Our target was a DUF4065 domain-containing protein from Adlercreutzia. The site we were looking at was a largely helical surface, with hydrophobic side chains among charged and polar ones, and the binder was a nanobody.

Here was the target sequence: MFNYTAFDVSCHIVNTSIDANDPVSNLQLQKILYFVQVGYFSEKSKWLFEDDFEAWQYGPVVPGIYRLFSIWGGGKITRKPTAPHKQISSEDSCVIDPIIKVCRAKAPWALVEQAHAEGSPWKRTMDLRGDSAIISKDLISSAS

And here was the starting nanobody: EVQLVESGGGLVQAGGSLRLSCVASGITLKGNILAWYRQPPGNERDWVADIFSGITFYADSVKGRFTVSRDNAKNTLYLQMNSLEPEDTATYYCWDVRNDIWGQGTLVTVSS

Predicted complex (target, then binder):
């Protein structure tokens, strides 16, 4: 059982970034979602959200989340989503907020490059299955 | 009290190597996000590298030459710097992202 959806976590990332006067783009959001999931699993040995990532040209993407924020194009997401979503608990926020902060401070291409690294879950998925294939949770958990 | 103390800086010839250490006290580094920054003389602090959850990031200018790592048993963050160039001359700082704590820095001077 997963506590959150990718939408719940996306809202947390977007909202806290707006509140910090450092809003994120859709590309940044997708990469931050990925590193948040990786970091959370590394810390808690369980997945923060159920939604799977696909291996797209510019790294891991949750397709439903990408489409939801596509209205912003390549620009910053400067308005908080109004749709209902579950709030991230204080315990889980303590784990993921530092990851959000660090990733937000990096150039988006740096996040893409790390996700593309040799031996990465994205690279292995792309090499074996090709574009838009699901990056398995097993592959993510083993890549420590 | 949380403290970060950098060491290992010094004078080195171009092409040489140095290993910087950042020892933390008052916190456990395991599960934390740690970064190296540097401040060249007369310039702002620039990001160098960071590490969290086994994931490492490097600035383009140091990629392939520098390696960040940590030893949780020693509560220590490391920066291995190889193939040093004069433009690597700077005061190097470690930063604990969760606690927003900076060390006092260690000076690295690379001579030609």
């Amino acid at each position: 059982m997963f506590n959150y959806t990718a939408f719940d976590v996306s809202c947390h990332i977007v909202n806290t970034s707006i509140d910090a006067n450092d809003p994120v783009s859709n590309l940044q959001l997708q990469k931050i979602l990925y590193f948040v999931q990786v970091g959370y699993f590394s810390e808690k040995s369980k997945w923060l959200f159920e939604d799977d990532f696909e291996a797209w040209q510019y790294g891991p993407v949750v397709p439903g989340i990408y489409r939801l924020f596509s209205i912003w194009g390549g620009g910053k997401i400067t308005r908080k989503p109004t749709a209902p979503h579950k709030q991230i608990s204080s315990e889980d926020s303590c784990v993921i907020d530092p990851i959000i902060k660090v990733c937000r401070a990096k150039a988006p291409w740096a996040l893409v490059e790390q996700a593309h690294a040799e031996g990465s879950p994205w690279k292995r998925t792309m090499d074996l299955r090709g574009d838009s294939a699901i990056i398995s949770k097993d592959l993510i958990s083993s890549a420590s | 009290e949380v403290q970060l103390v950098e060491s290992g800086g010094g004078l080195v010839q171009a092409g040489g190597s140095l290993r910087l250490s950042c020892v933390a006290s008052g916190i456990t580094l395991k599960g934390n996000i740690l970064a190296w920054y540097r401040q060249p003389p007369g310039n702002e602090r620039d990001w160098v590298a960071d590490i969290f959850s086994g994931i490492t990031f490097y600035a383009d200018s140091v990629k392939g030459r520098f390696t960040v790592s940590r030893d949780n048993a020693k509560n220590t963050l490391y920066l291995q710097m190889n193939s040093l160039e004069p433009e690597d001359t700077a005061t190097y700082y470690c930063w604990d992202v969760r606690n927003d704590i900076w060390g006092q820095g260690t000076l690295v001077t690379v001579s030609s």

Every gain, loss or lack of change I describe was computed rather than measured, and so was every structure. Residues were numbered sequentially along each chain, with no antibody numbering scheme.

The first mutant was S53A, in CDR2, where the serine only brushed the target's G39, S42 and S144. What S53A did, basically, was boost predicted binding, so it was carried forward. Alanine grazed the same residues, and the binder's I55 and F57 actually lost some packing, so the contacts didn't explain the gain.

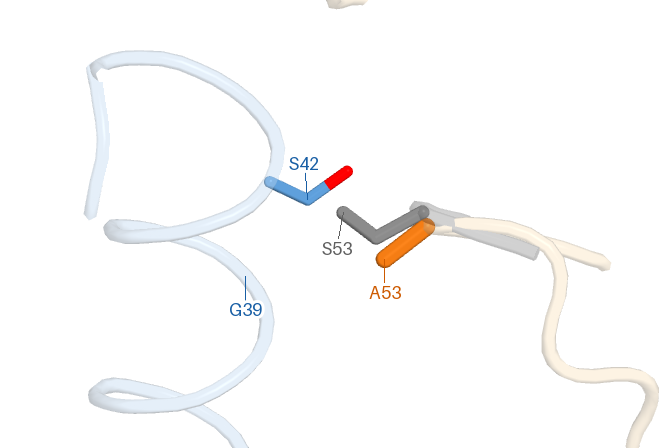
S53A near the target's G39 and S42, with the old side chain in gray, the new one in orange and target residues in blue. These views use one predicted model apiece and draw its polar contacts as dashes; the text goes by what most predictions agree on, which may be fewer bonds.

Next came F57Y, also in CDR2, where the phenylalanine lay against the target's F35, K106 and Q114. With the best design so far as the baseline, F57Y sharply lowered predicted affinity, and it was dropped. This mutant couldn't be placed reliably on the target, so we could only suspect that the added hydroxyl was hard to accommodate.

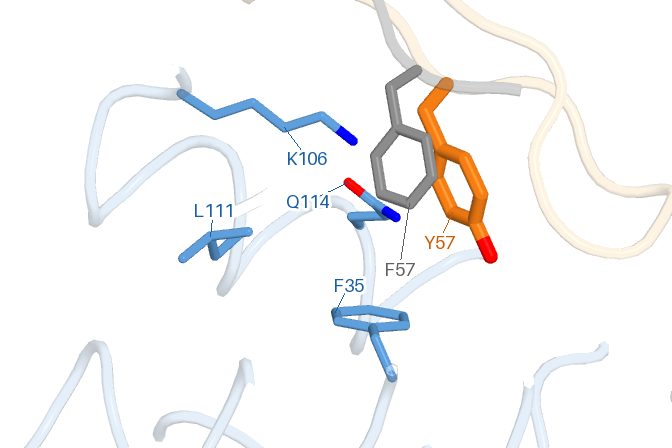
F57Y with the target's F35, K106, L111 and Q114.

G54K put a lysine in place of a CDR2 glycine that had no consistent contact with the target. The model said G54K strengthened the interface, and it was kept alongside S53A. The lysine hydrogen-bonded to the backbone of the target's S142, packed against A143 and made a backbone-to-backbone hydrogen bond with it. Nearby, the binder's A53, I55 and F57 all gained packing. Tying CDR2 to the target's C-terminal end probably steadied the whole loop.

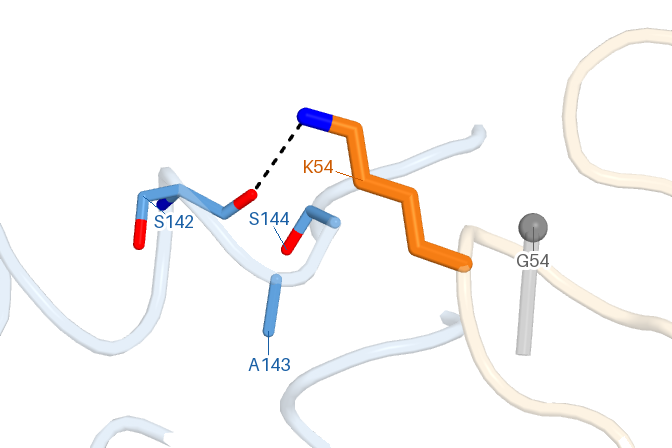
G54K with the target's S142, A143 and S144.

Over in CDR1, N32R replaced an asparagine that just grazed the target's E43. After N32R, the binder was expected to bind tighter, and the substitution stayed. Arginine also hardly reached E43 at this stage, though a positive charge near that glutamate may have helped. Meanwhile, the binder's R98 gained a hydrogen bond to the backbone of the target's C94.

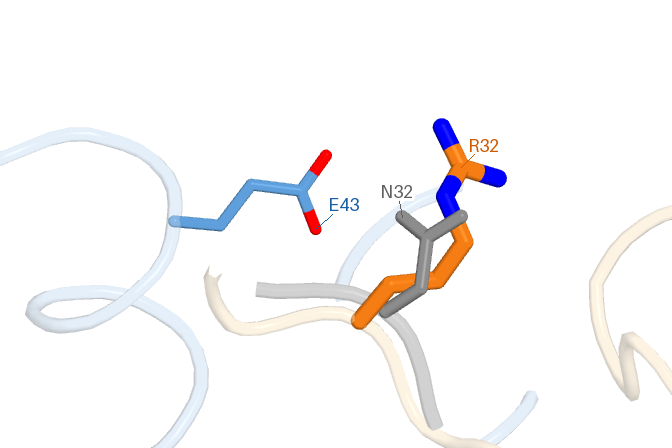
N32R beside the target's E43.

A53S put serine back at position 53, where alanine now rested against the target's S144. Its basic effect was to reduce predicted binding, so alanine stayed. Serine kept that packing and hydrogen-bonded to the backbone of the target's A143, but the binder's K54 lost its backbone bond to the same residue. So a new hydrogen bond was no guarantee of a net gain.

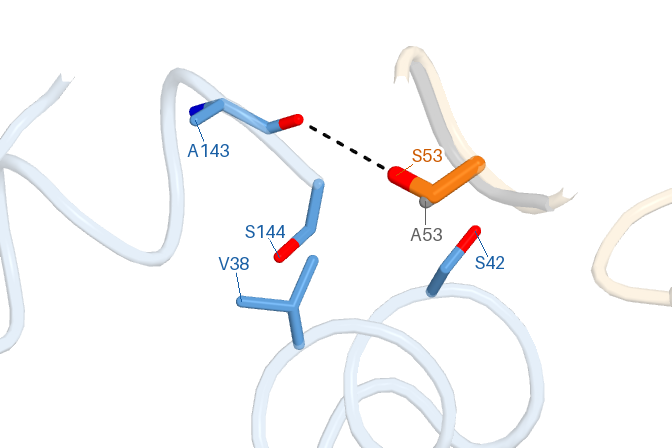
A53S with the target's V38, S42, A143 and S144.

F57Y was then tried with K54 and R32 in the binder, where the ring touched the target's F35, K106, L111 and Q114. Against the best design so far, it greatly lowered computed affinity and was set aside. Tyrosine held on to only F35 and Q114, the nanobody shifted, and its K54 lost the hydrogen bonds to the target. A misfit at one position seemed to spread along the loop.

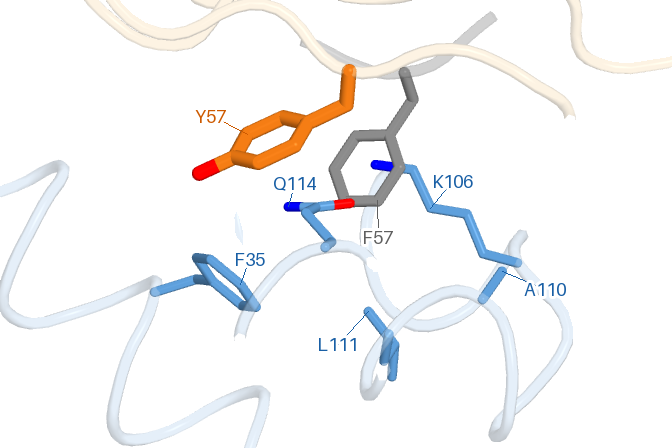
F57Y with the target's F35, K106, A110, L111 and Q114.

That brought us to CDR3 and R98G. The arginine formed a salt bridge with the target's E43, hydrogen-bonded to the backbone of C94, and lay along C94, V95 and P98. The model said R98G weakened the interface, so arginine was retained. Glycine merely brushed P98, and the binder's neighboring V97 lost its packing there. Presumably both the charge and the long side chain were missed.

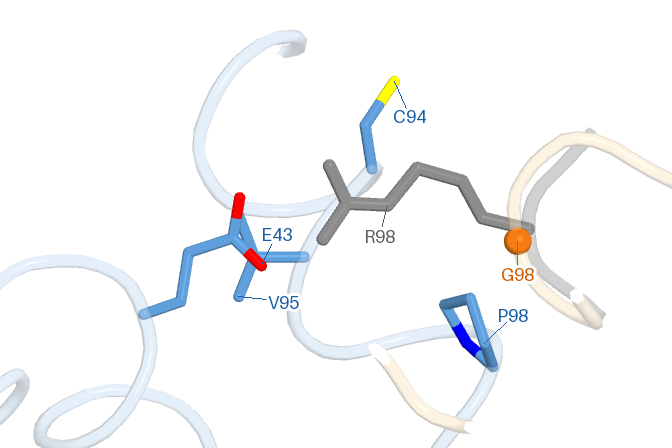
R98G with the target's E43, C94, V95 and P98.

Back in CDR2, F52S changed a ring that sat against the target's F35, I99 and C103. After F52S, the binder was predicted to bind far more loosely, and the mutant was discarded. Serine made no lasting contact, the nanobody moved, and its K54 lost its hydrogen bonds. A small polar side chain probably couldn't cover that hydrophobic patch or hold the loop in place.

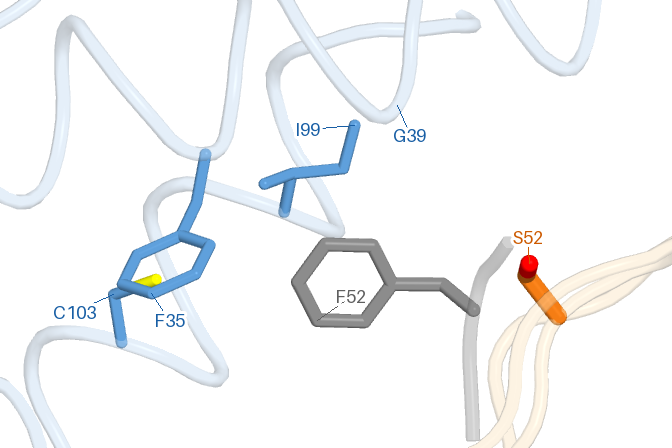
F52S with the target's F35, G39, I99 and C103.

D50T replaced a CDR2 aspartate that touched the target's V102 and formed a salt bridge with K106. What it did was reduce modelled binding, so aspartate stayed. Threonine only skimmed V102, and the binder's I33 and F52 lost some packing. CDR1 picked up hydrogen bonds to the target's S42 and E43, but these apparently couldn't make up for the lost charge pair and packing.

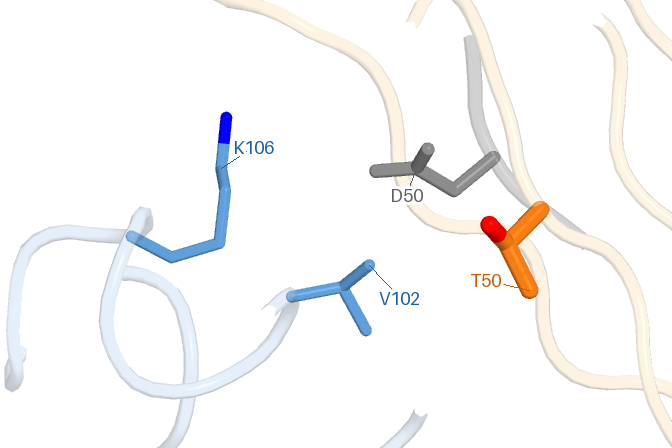
D50T with the target's V102 and K106.

R98L returned to the arginine that reached the target's E43, C94, V95 and P98. Relative to the best design so far, it lowered predicted affinity a great deal and was dropped. Leucine packed against P98 alone, with no salt bridge or hydrogen bond, and the binder's D50, F52 and V97 lost packing. Together with the glycine result, this suggested that hydrophobic bulk was no substitute for arginine's reach and polar tip.

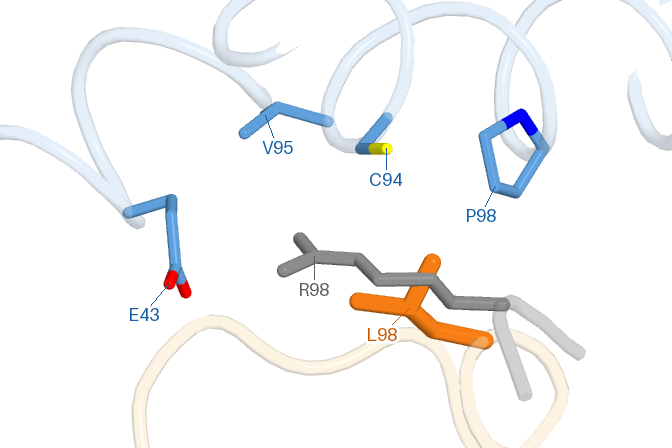
R98L with the target's E43, C94, V95 and P98.

I55L swapped isomers in CDR2, where isoleucine contacted the target's F35, V38 and Q114. According to the model, it weakened the interface severely, so isoleucine remained. Leucine kept F35 and V38 but lost Q114, and the binder's K54 lost its backbone bond to the target's A143. With size and hydrophobicity so similar, the likely issue was where the side chain branched.

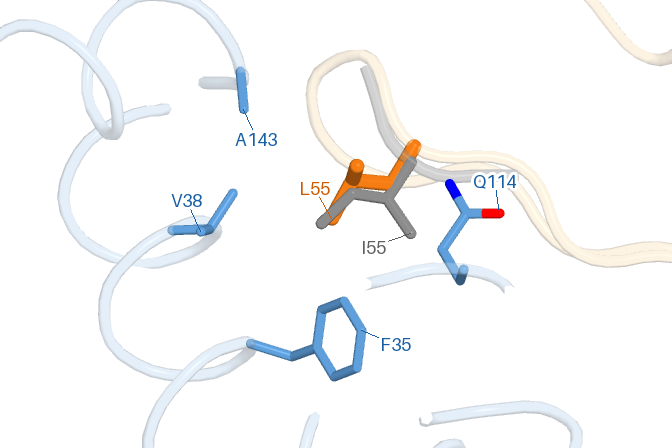
I55L with the target's F35, V38, Q114 and A143.

I33L made the same swap in CDR1, where isoleucine rested on the target's P98 and V102. After I33L, the binder was predicted to bind tighter, and this became the best design so far. Leucine kept those contacts and also reached I99, while the binder's K30 gained a hydrogen bond to the backbone of the target's S42. Here, branching farther from the backbone seemed to suit the helix surface.

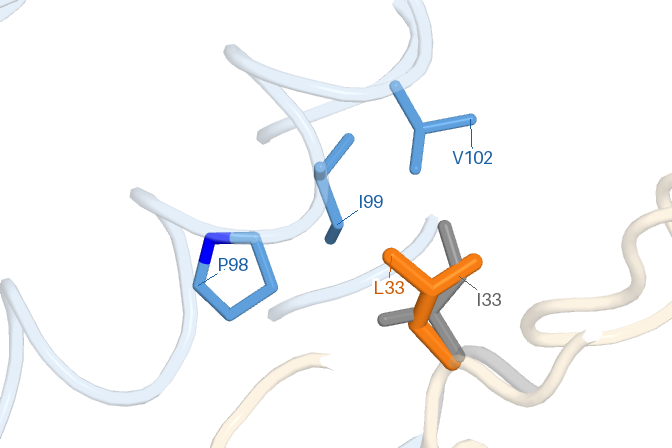
I33L with the target's P98, I99 and V102.

With L33 in the binder, F57Y came up again, the phenylalanine still touching the target's F35, K106, L111 and Q114. What it did here was reduce predicted binding, and it wasn't kept. Tyrosine again lost K106 and L111, the nanobody shifted, and its F52 came off the target's F35 and C103. The hydroxyl appeared unwelcome in every background tried.

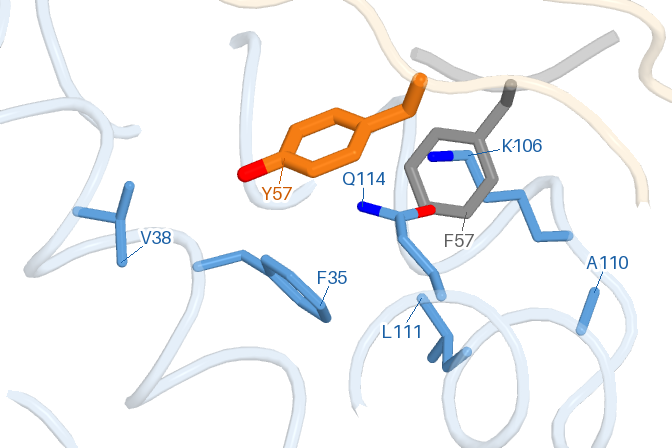
F57Y with the target's F35, V38, K106, A110, L111 and Q114.

A53S was also tried in this background, with alanine packed against the target's S144. Compared with the best design so far, it lowered computed affinity, so alanine stayed. This time serine made only glancing contact with the target's V38, S42, A143 and S144. Across the comparisons at this position, perhaps the hydroxyl never earned back the cost of shedding its water.

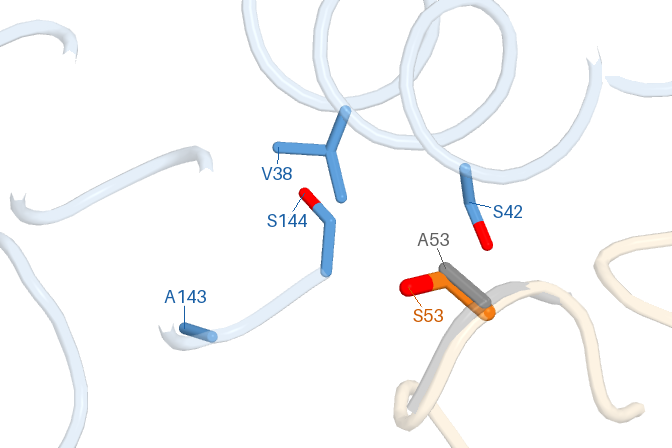
A53S near the target's V38, S42, A143 and S144.

L33F put an aromatic ring where leucine met the target's P98, I99 and V102. The model said it weakened the interface substantially, and leucine was retained. Phenylalanine touched the same residues, but the binder's F52 and F57 lost packing, while its R98 lost the bond to the target's C94 and came near the target's positively charged K44. The larger ring may have pushed its neighbors out of position.

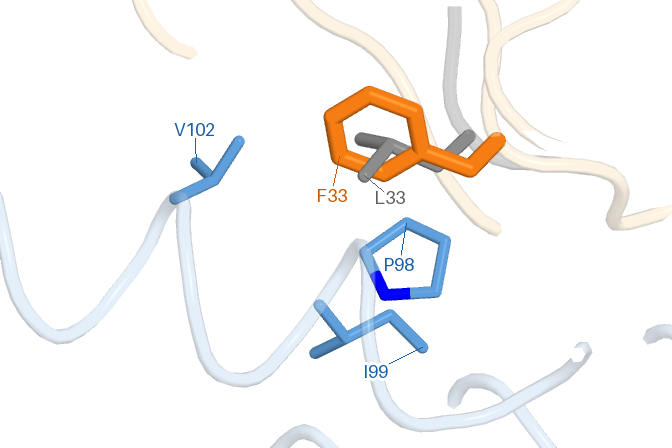
L33F with the target's P98, I99 and V102.

So the best design overall was N32R+I33L+S53A+G54K, which was predicted to bind far better than the start. Its interface was modelled with confidence, and in it the binder's R32 formed a salt bridge with the target's E43.

Here was its sequence: EVQLVESGGGLVQAGGSLRLSCVASGITLKGRLLAWYRQPPGNERDWVADIFAKITFYADSVKGRFTVSRDNAKNTLYLQMNSLEPEDTATYYCWDVRNDIWGQGTLVTVSS

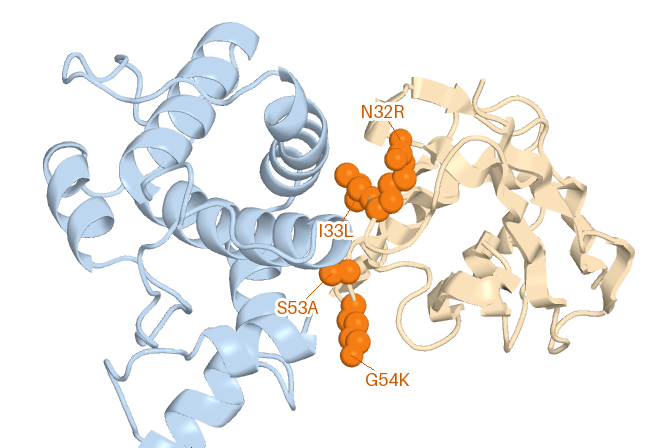
The whole final complex, with the target in pale blue, the binder in pale orange and the side chains of N32R+I33L+S53A+G54K as orange spheres.

What, then, did this target want from a binder? The predictions favored a closely fitted hydrophobic center, with the binder's F52, I55 and F57 gathered around the target's F35, and the binder's L33 on the target's P98, I99 and V102. Around that center they favored complementary charges: aspartate at 50 for the target's K106, and arginines at 32 and 98 for its E43. At the target's C-terminal end, they preferred a small nonpolar alanine at binder position 53 and a lysine at 54 that could hydrogen-bond to backbone.

They disfavored hydroxyls at 53 and 57, a small polar residue at 52, an aromatic ring at 33, and loss of the charged side chain at 50 or 98. And they treated isomers as different shapes, favoring leucine at 33 but isoleucine at 55.